# Minibinder replacements against a Streptomyces DUF7878 domain-containing protein

Target: MRWNYMNFSVADLRGDTLADYLVNVEADFEIVEAGNEVYAEPAFPVAELARELSRWISVSEREPTDFCFASLSFEDPGAVRILRGAEGWLVGSALTPGELSSPQQWQELTEGIIEFIGHVRRDLEQVGIDTAFVLGDG

Starting binder: MSEPPRGRIKITSVEVVDDGPDDPDRRVFRVEFGPDRSDSPSLTADDYEIEFPVTKDDVKATRLDADGEPLEPIDLTEDEVDIVYRLVKYALA

Co-folded model of the target and the binder:
């Protein structure tokens, strides 16, 4: 499973508060399993997602929970969701509820997510943004 | 064939407009929404002045004209109040 994006953009970024970064750091985002699109969204808040996924991984290593992306860019949560199932973790979107991934093992799932977070971190660094502030590495 | 997902919001700007001249527990924010990627029924591609008390129970929103002058109050849904409340908290962090 790949958590990927292209066209990373800060073109709409005007201020330097956490809110500004969470709503205006965007990219054309996709989640793909074996060539099949699980979810895709243009101009997606990838820094906000990376922040929330990083926090979720830290919490879930000790006490597994579902992930439901609560975003400033969507009225309802769950544009990205990760559900604990009997045979592994299912990745999907509340916006396309019939399109769930096959069960993922925790190690494979988190390796893909950590790679995505690393990608966002590198792009933030490339444009001179404080990654510890935005991604919550404190 | 599927319609675009409802509830996508594009916030372009949040700024503190006024601290409230006589009430330090009350803040006024200007929130800009657009471009046409926003499909909220109440928060369209316009500018809004949003008053935030200490709690979200008393949130008030007023649509602004192109000159930044008040046009009309609007009613926010509970989900919209929650988003705007979180947005403002992150803007103050």

All structures and effects on binding described here were computed, not measured.

## Round 1: R37K, A91G

R to K at position 37 and A to G at position 91 decreased predicted affinity. Binder loop residue R37 had formed salt bridges with target D12 and E26, while helical A91 only grazed the target. The variant could not be placed reliably. Lysine may bridge two carboxylates less well, or glycine may have loosened the helix.

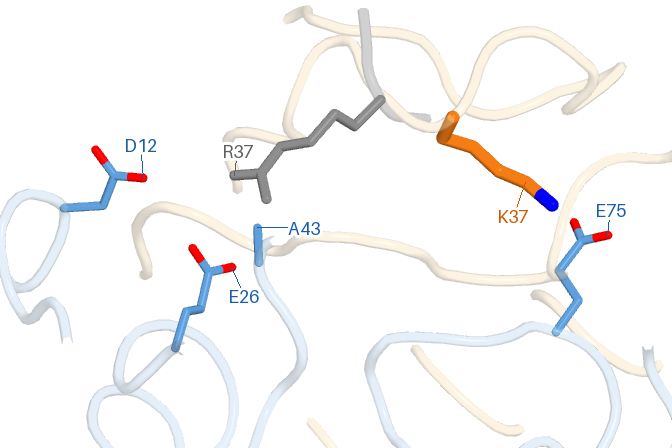
R to K at position 37, overlaid on the earlier pose (old side chain gray, new orange), with target D12, E26, A43 and E75 in blue. Dashes in these pictures mark polar contacts in a single prediction; the text follows the consensus of the predictions, so the two can differ.

## Round 2: I9K, K10E, Y90F

I to K at position 9, K to E at position 10 and Y to F at position 90 were predicted to be damaging. The binder's I9 had rested against target S73 and E75, and its Y90 against a leucine-rich patch. No dependable pose emerged, but reversing the charge at position 10 plausibly turned salt bridges with target D12 and E26 into repulsion.

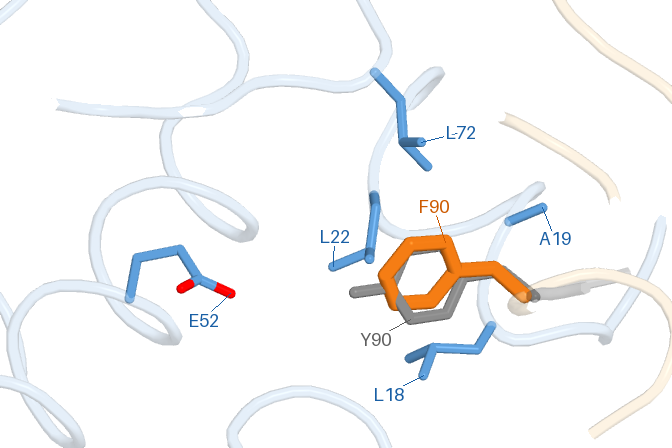
Y to F at position 90, with target L18, A19, L22 and L72.

## Round 3: I9Q, R86W

Predicted affinity decreased sharply with I to Q at position 9 and R to W at position 86. Binder I9 had paired its backbone with target S73, while R86 only skirted target A70 to L72. With the new pose uncertain, lost hydrophobic packing and crowding by tryptophan were both possible.

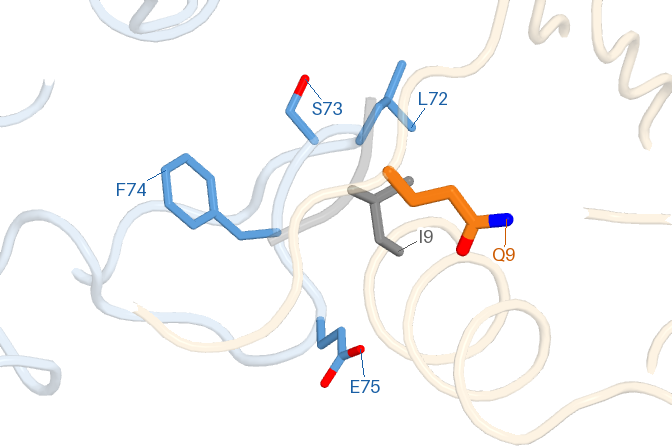
I to Q at position 9, with target L72 to E75.

## Round 4: R37Y, D79K

R to Y at position 37 and D to K at position 79 were predicted to be tolerated, but were not kept. Tyrosine gave up the salt bridges to target D12 and E26, while lysine on the binder's helix turned a like-charge approach to target D76 into a salt bridge. Loss and gain may have cancelled.

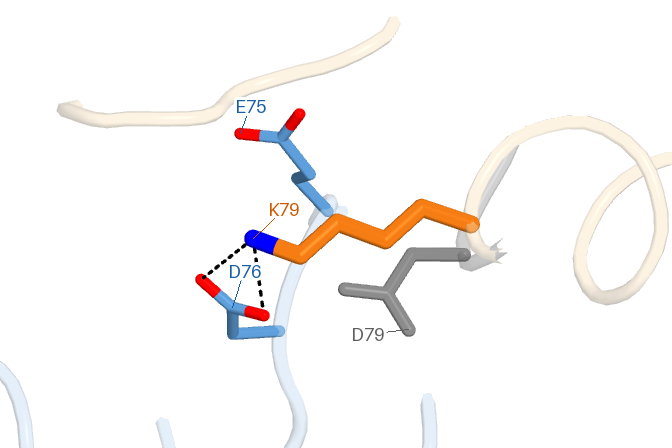
D to K at position 79, with target E75 and D76.

## Round 5: I9V, R86Q

I to V at position 9 and R to Q at position 86 lowered predicted affinity. The model gave no trustworthy complex. Valine may cover target S73 and E75 less fully than isoleucine, and glutamine removed a positive charge facing an acidic target.

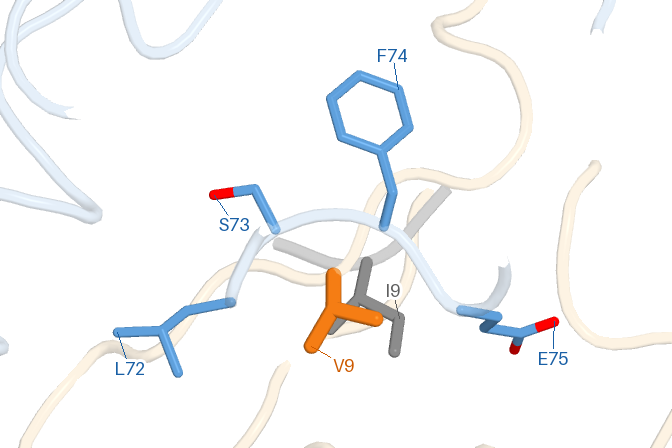
I to V at position 9, with target L72 to E75.

## Round 6: E80T, R86M

E to T at position 80 and R to M at position 86 were predicted to be damaging. Binder E80 had sat near the similarly charged target E75, so its removal might have helped, and R86 had made little contact. The new pose was unreliable, and the old contacts did not explain the loss.

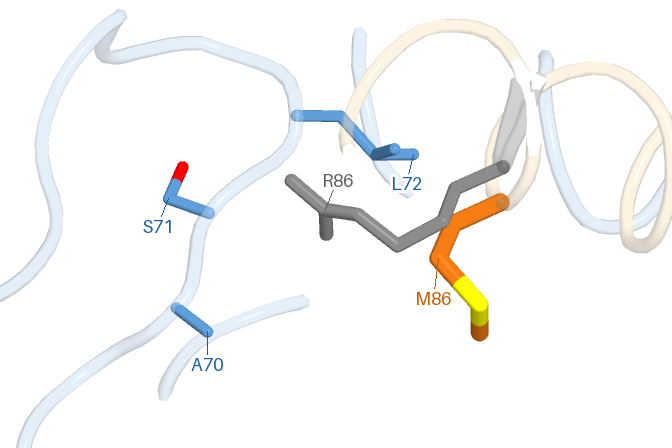
R to M at position 86, with target A70, S71 and L72.

## Round 7: R37K, Y90H, A91F

R to K at position 37, Y to H at position 90 and A to F at position 91 brought a large decrease in predicted affinity. No clear binding mode remained. Histidine may suit the target's leucines poorly, phenylalanine may crowd target T17 and A19, and lysine may weaken the loop's salt bridges.

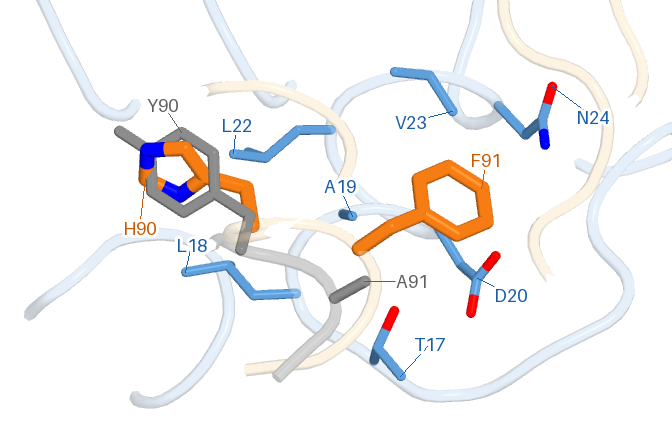
Y to H at position 90 and A to F at position 91, overlaid on the earlier pose, with target T17, L18, A19 and L22.

## Round 8: S2P, I74V, I83L

S to P at position 2, I to V at position 74 and I to L at position 83 left predicted affinity about level, and the baseline stood. The first two positions made no lasting target contact. Binder L83 kept isoleucine's packing against target L72 but not E75, suggesting some freedom of shape there.

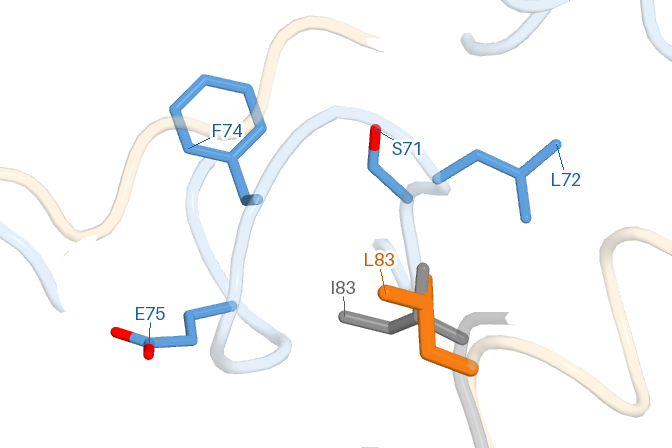
I to L at position 83, with target L72, F74 and E75.

## Round 9: I9Y, R37F, Y90I

Predicted affinity decreased with I to Y at position 9, R to F at position 37 and Y to I at position 90. The variant's placement was uncertain. Phenylalanine could not form arginine's salt bridges, tyrosine may have been too bulky beside target S73, and isoleucine may have fitted the target's leucine patch poorly.

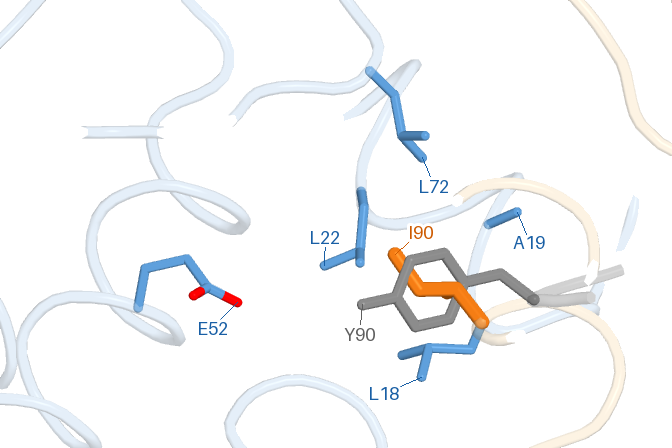
Y to I at position 90, with target L18, A19, L22 and L72.

## Round 10: P5S, T12E

P to S at position 5 and T to E at position 12 were predicted to be advantageous, and this variant replaced the starting design as the baseline. Where proline had leaned on target L95, binder S5 hydrogen-bonded to target E41 through backbone and side chain. E12, on the binder's first strand, added a salt bridge to target R14 that neutral threonine could not make. Either polar pairing could explain the gain.

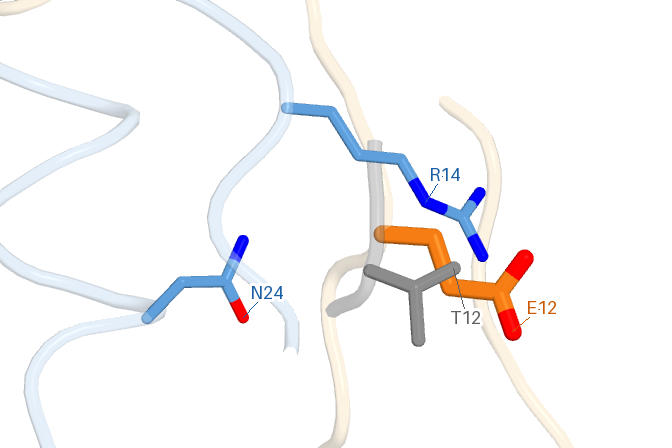
T to E at position 12, with target R14 and N24.

## Round 11: D79K, I83L, Y90A

D to K at position 79, I to L at position 83 and Y to A at position 90 increased predicted affinity and were carried forward. On the binder's helix, K79 replaced a like-charge pairing with a salt bridge to target D76, while L83 made only light contact. Binder A90 retained packing and a backbone hydrogen bond with target A19 but lost tyrosine's reach to target L18, L22, E52 and L72. The ring appeared dispensable here, although no replacement was tested alone.

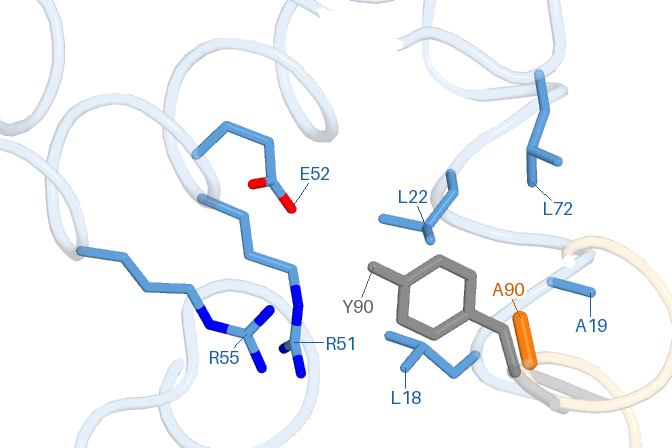
Y to A at position 90, with target L18, A19, L22, E52 and L72.

## Round 12: E3I, I11V, E12S

E to I at position 3, I to V at position 11 and E to S at position 12 were predicted to be damaging. Binder position 3 stayed peripheral, and V11 still touched target V23 but lost a backbone hydrogen bond to target N24. Serine gave up the salt bridge to target R14, a plausible contributor.

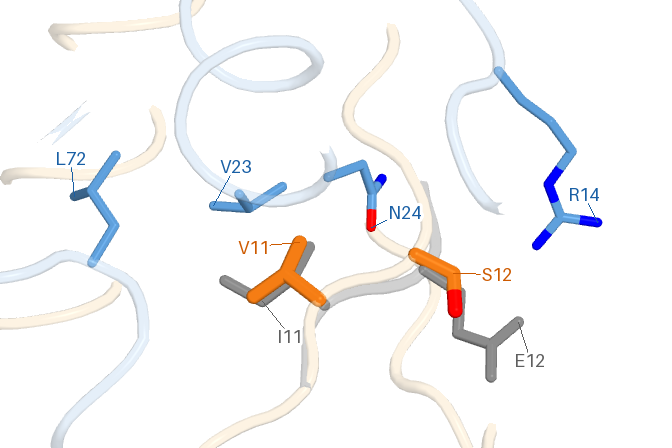
E to S at position 12 and I to V at position 11, with target R14, V23 and N24.

## Round 13: M1L, Y85E

M to L at position 1 and Y to E at position 85 were predicted to be tolerated, leaving the baseline unchanged. Leucine lay against target D28 and P42 as the similarly hydrophobic methionine had, and binder position 85 engaged the target in neither form.

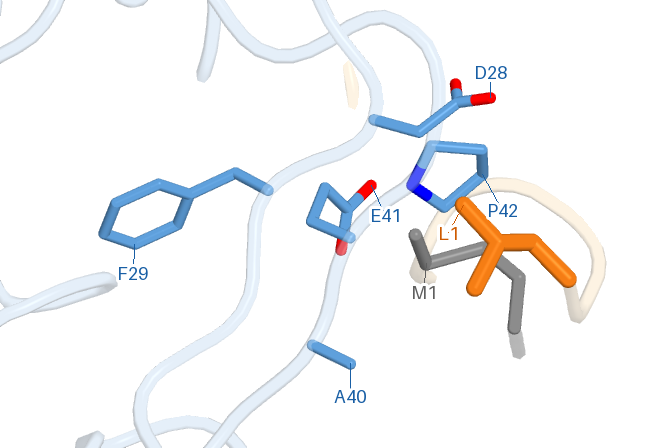
M to L at position 1, with target D28 and P42.

## Round 14: M1Q, E3K, K10N

With M to Q at position 1, E to K at position 3 and K to N at position 10, predicted affinity decreased. Glutamine lost contact with target D28 and P42, and binder position 3 remained marginal. Short, neutral asparagine lost the salt bridges to target D12 and E26 and the hydrogen bond to target N24, probably the greater cost.

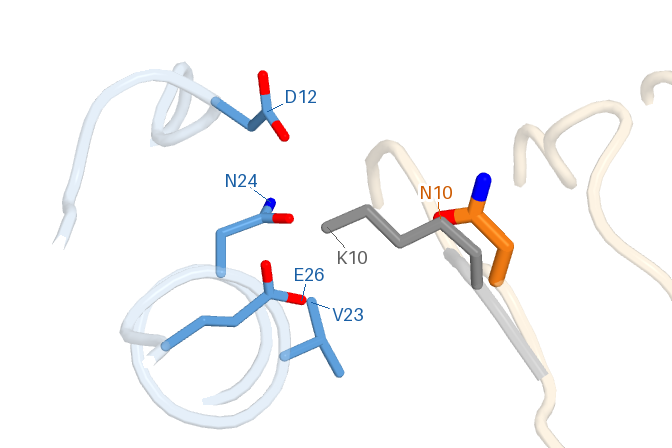
K to N at position 10, with target D12, N24 and E26.

## Round 15: S5L, E32S, A90Y

S to L at position 5, E to S at position 32 and A to Y at position 90 were predicted to be damaging. Leucine lost the hydrogen bonds to target E41, and serine on the binder's second strand lost a salt bridge to target R14. Tyrosine regained the target's leucine patch, but any benefit apparently fell short of those polar losses.

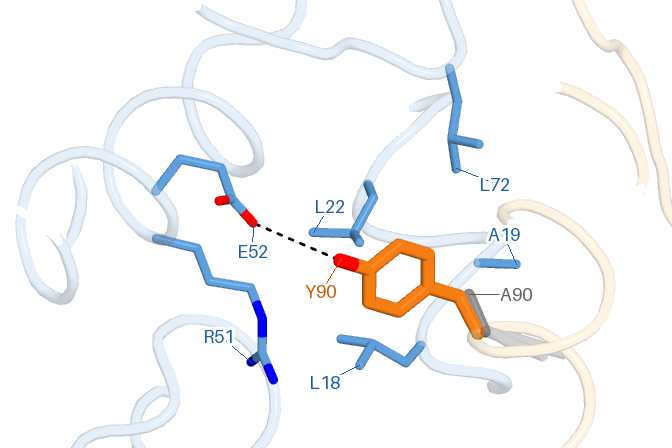
A to Y at position 90, with target L18, A19, L22 and L72.

## Round 16: M1L, V54G

M to L at position 1 and V to G at position 54 increased predicted affinity and entered the baseline. Neither new loop residue held a target contact, but binder V14 gained packing against target A19 and a backbone hydrogen bond to target D20. Since L1 had brought no evident gain in round 13, glycine may have helped indirectly by letting the fold adjust.

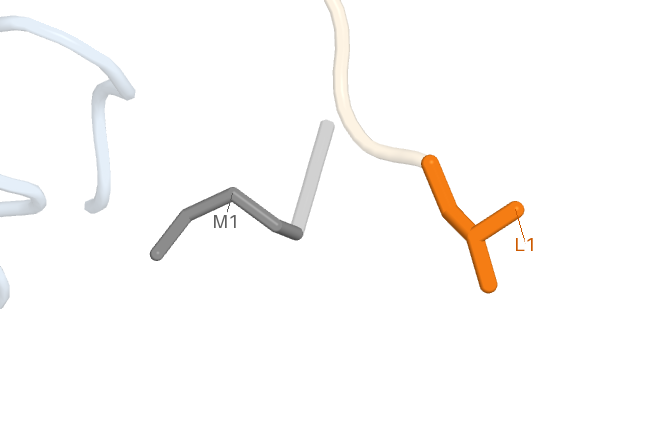
M to L at position 1, with the old binder overlaid on the new pose and no target residue near enough to draw.

## Round 17: I11L, E12D, S13N

I to L at position 11, E to D at position 12 and S to N at position 13 greatly decreased predicted affinity. Binder L11 still met target V23 and N13 stayed marginal, but binder D12 lost the backbone hydrogen bond to target N24, and binder V14 left target A19. Though conservative, these replacements may have shifted the first strand.

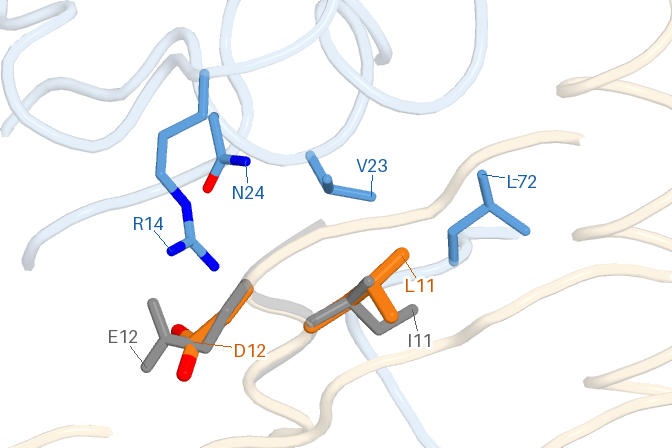
I to L at position 11 and E to D at position 12, with target R14, V23 and N24.

## Round 18: E3L, K79Y, A91L

E to L at position 3, K to Y at position 79 and A to L at position 91 were predicted to be strongly damaging. Tyrosine traded the salt bridge with target D76 for packing along target E75 to P77 and a hydrogen bond to target S71. Binder L3 stayed peripheral and L91 pressed against target A19, while binder I11 and V14 lost backbone hydrogen bonds. Added bulk on the helix may have displaced the strand.

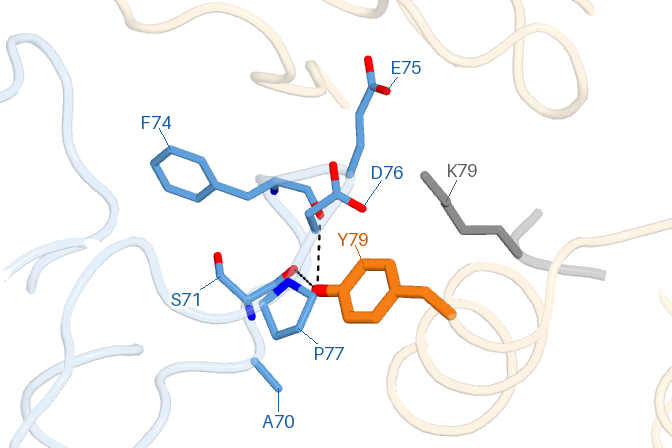
K to Y at position 79, with target S71, E75, D76 and P77.

## Round 19: D36S, P41S, F52Y

D to S at position 36, P to S at position 41 and F to Y at position 52 increased predicted affinity and were kept. None of these binder positions, two in a loop and one on the third strand, steadily touched the target before or after. Elsewhere, binder L1 gained contact with target P42 and binder I11 with target L72, and binder D39 moved away from target E75. The effect was presumably indirect.

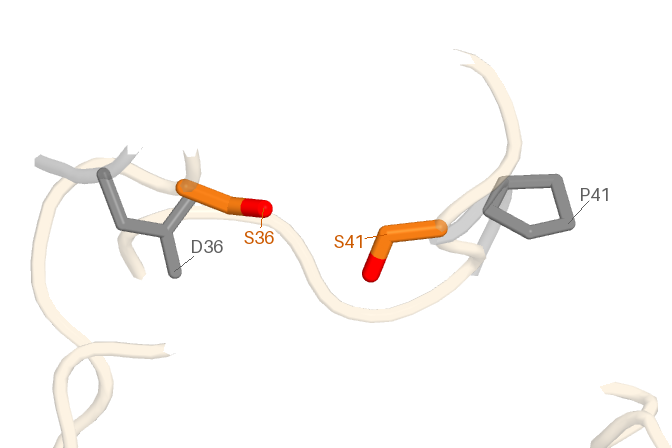
D to S at position 36 and P to S at position 41, with no target residue near enough to draw.

## The final design and what the predictions favor

Round 19 gave the best design, with predicted affinity far above the start and a confidently modelled interface. It combined the replacements of rounds 10, 11, 16 and 19.

Final binder: LSEPSRGRIKIESVEVVDDGPDDPDRRVFRVEFGPSRSDSSSLTADDYEIEYPGTKDDVKATRLDADGEPLEPIDLTEKEVDLVYRLVKAALA

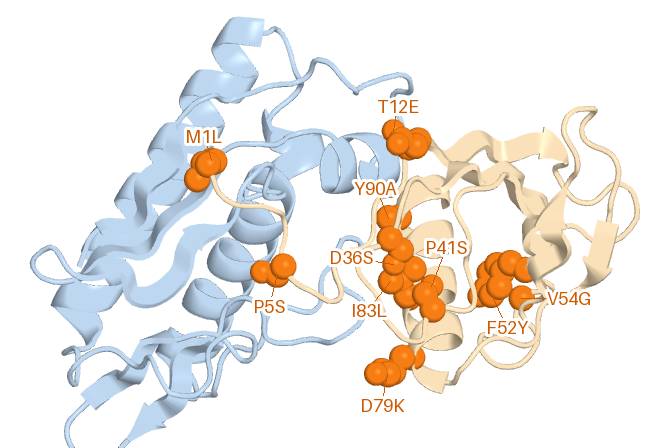
The final complex, with the target pale blue, the binder pale orange and side chains that differ from the start as orange spheres.

Because replacements came in groups, individual preferences were inferred. The binder's loop at positions 7 to 11 carried much of the interface: G7 and I9 paired with the target's backbone, R8 and K10 met target D12, E26 and E41, and I11 covered target V23 and L72. The predictions favored keeping those positive charges and both isoleucines.

Around that loop, they favored serine at position 5 for target E41, glutamates at 12 and 32 near target R14, and lysine at 79 for target D76. Binder L87 supplied hydrophobic contact with target L72, and alanine sufficed at 90. They disfavored combinations that replaced binder I9, K10 or R86, shortened E12, or put a bulky side chain at 91.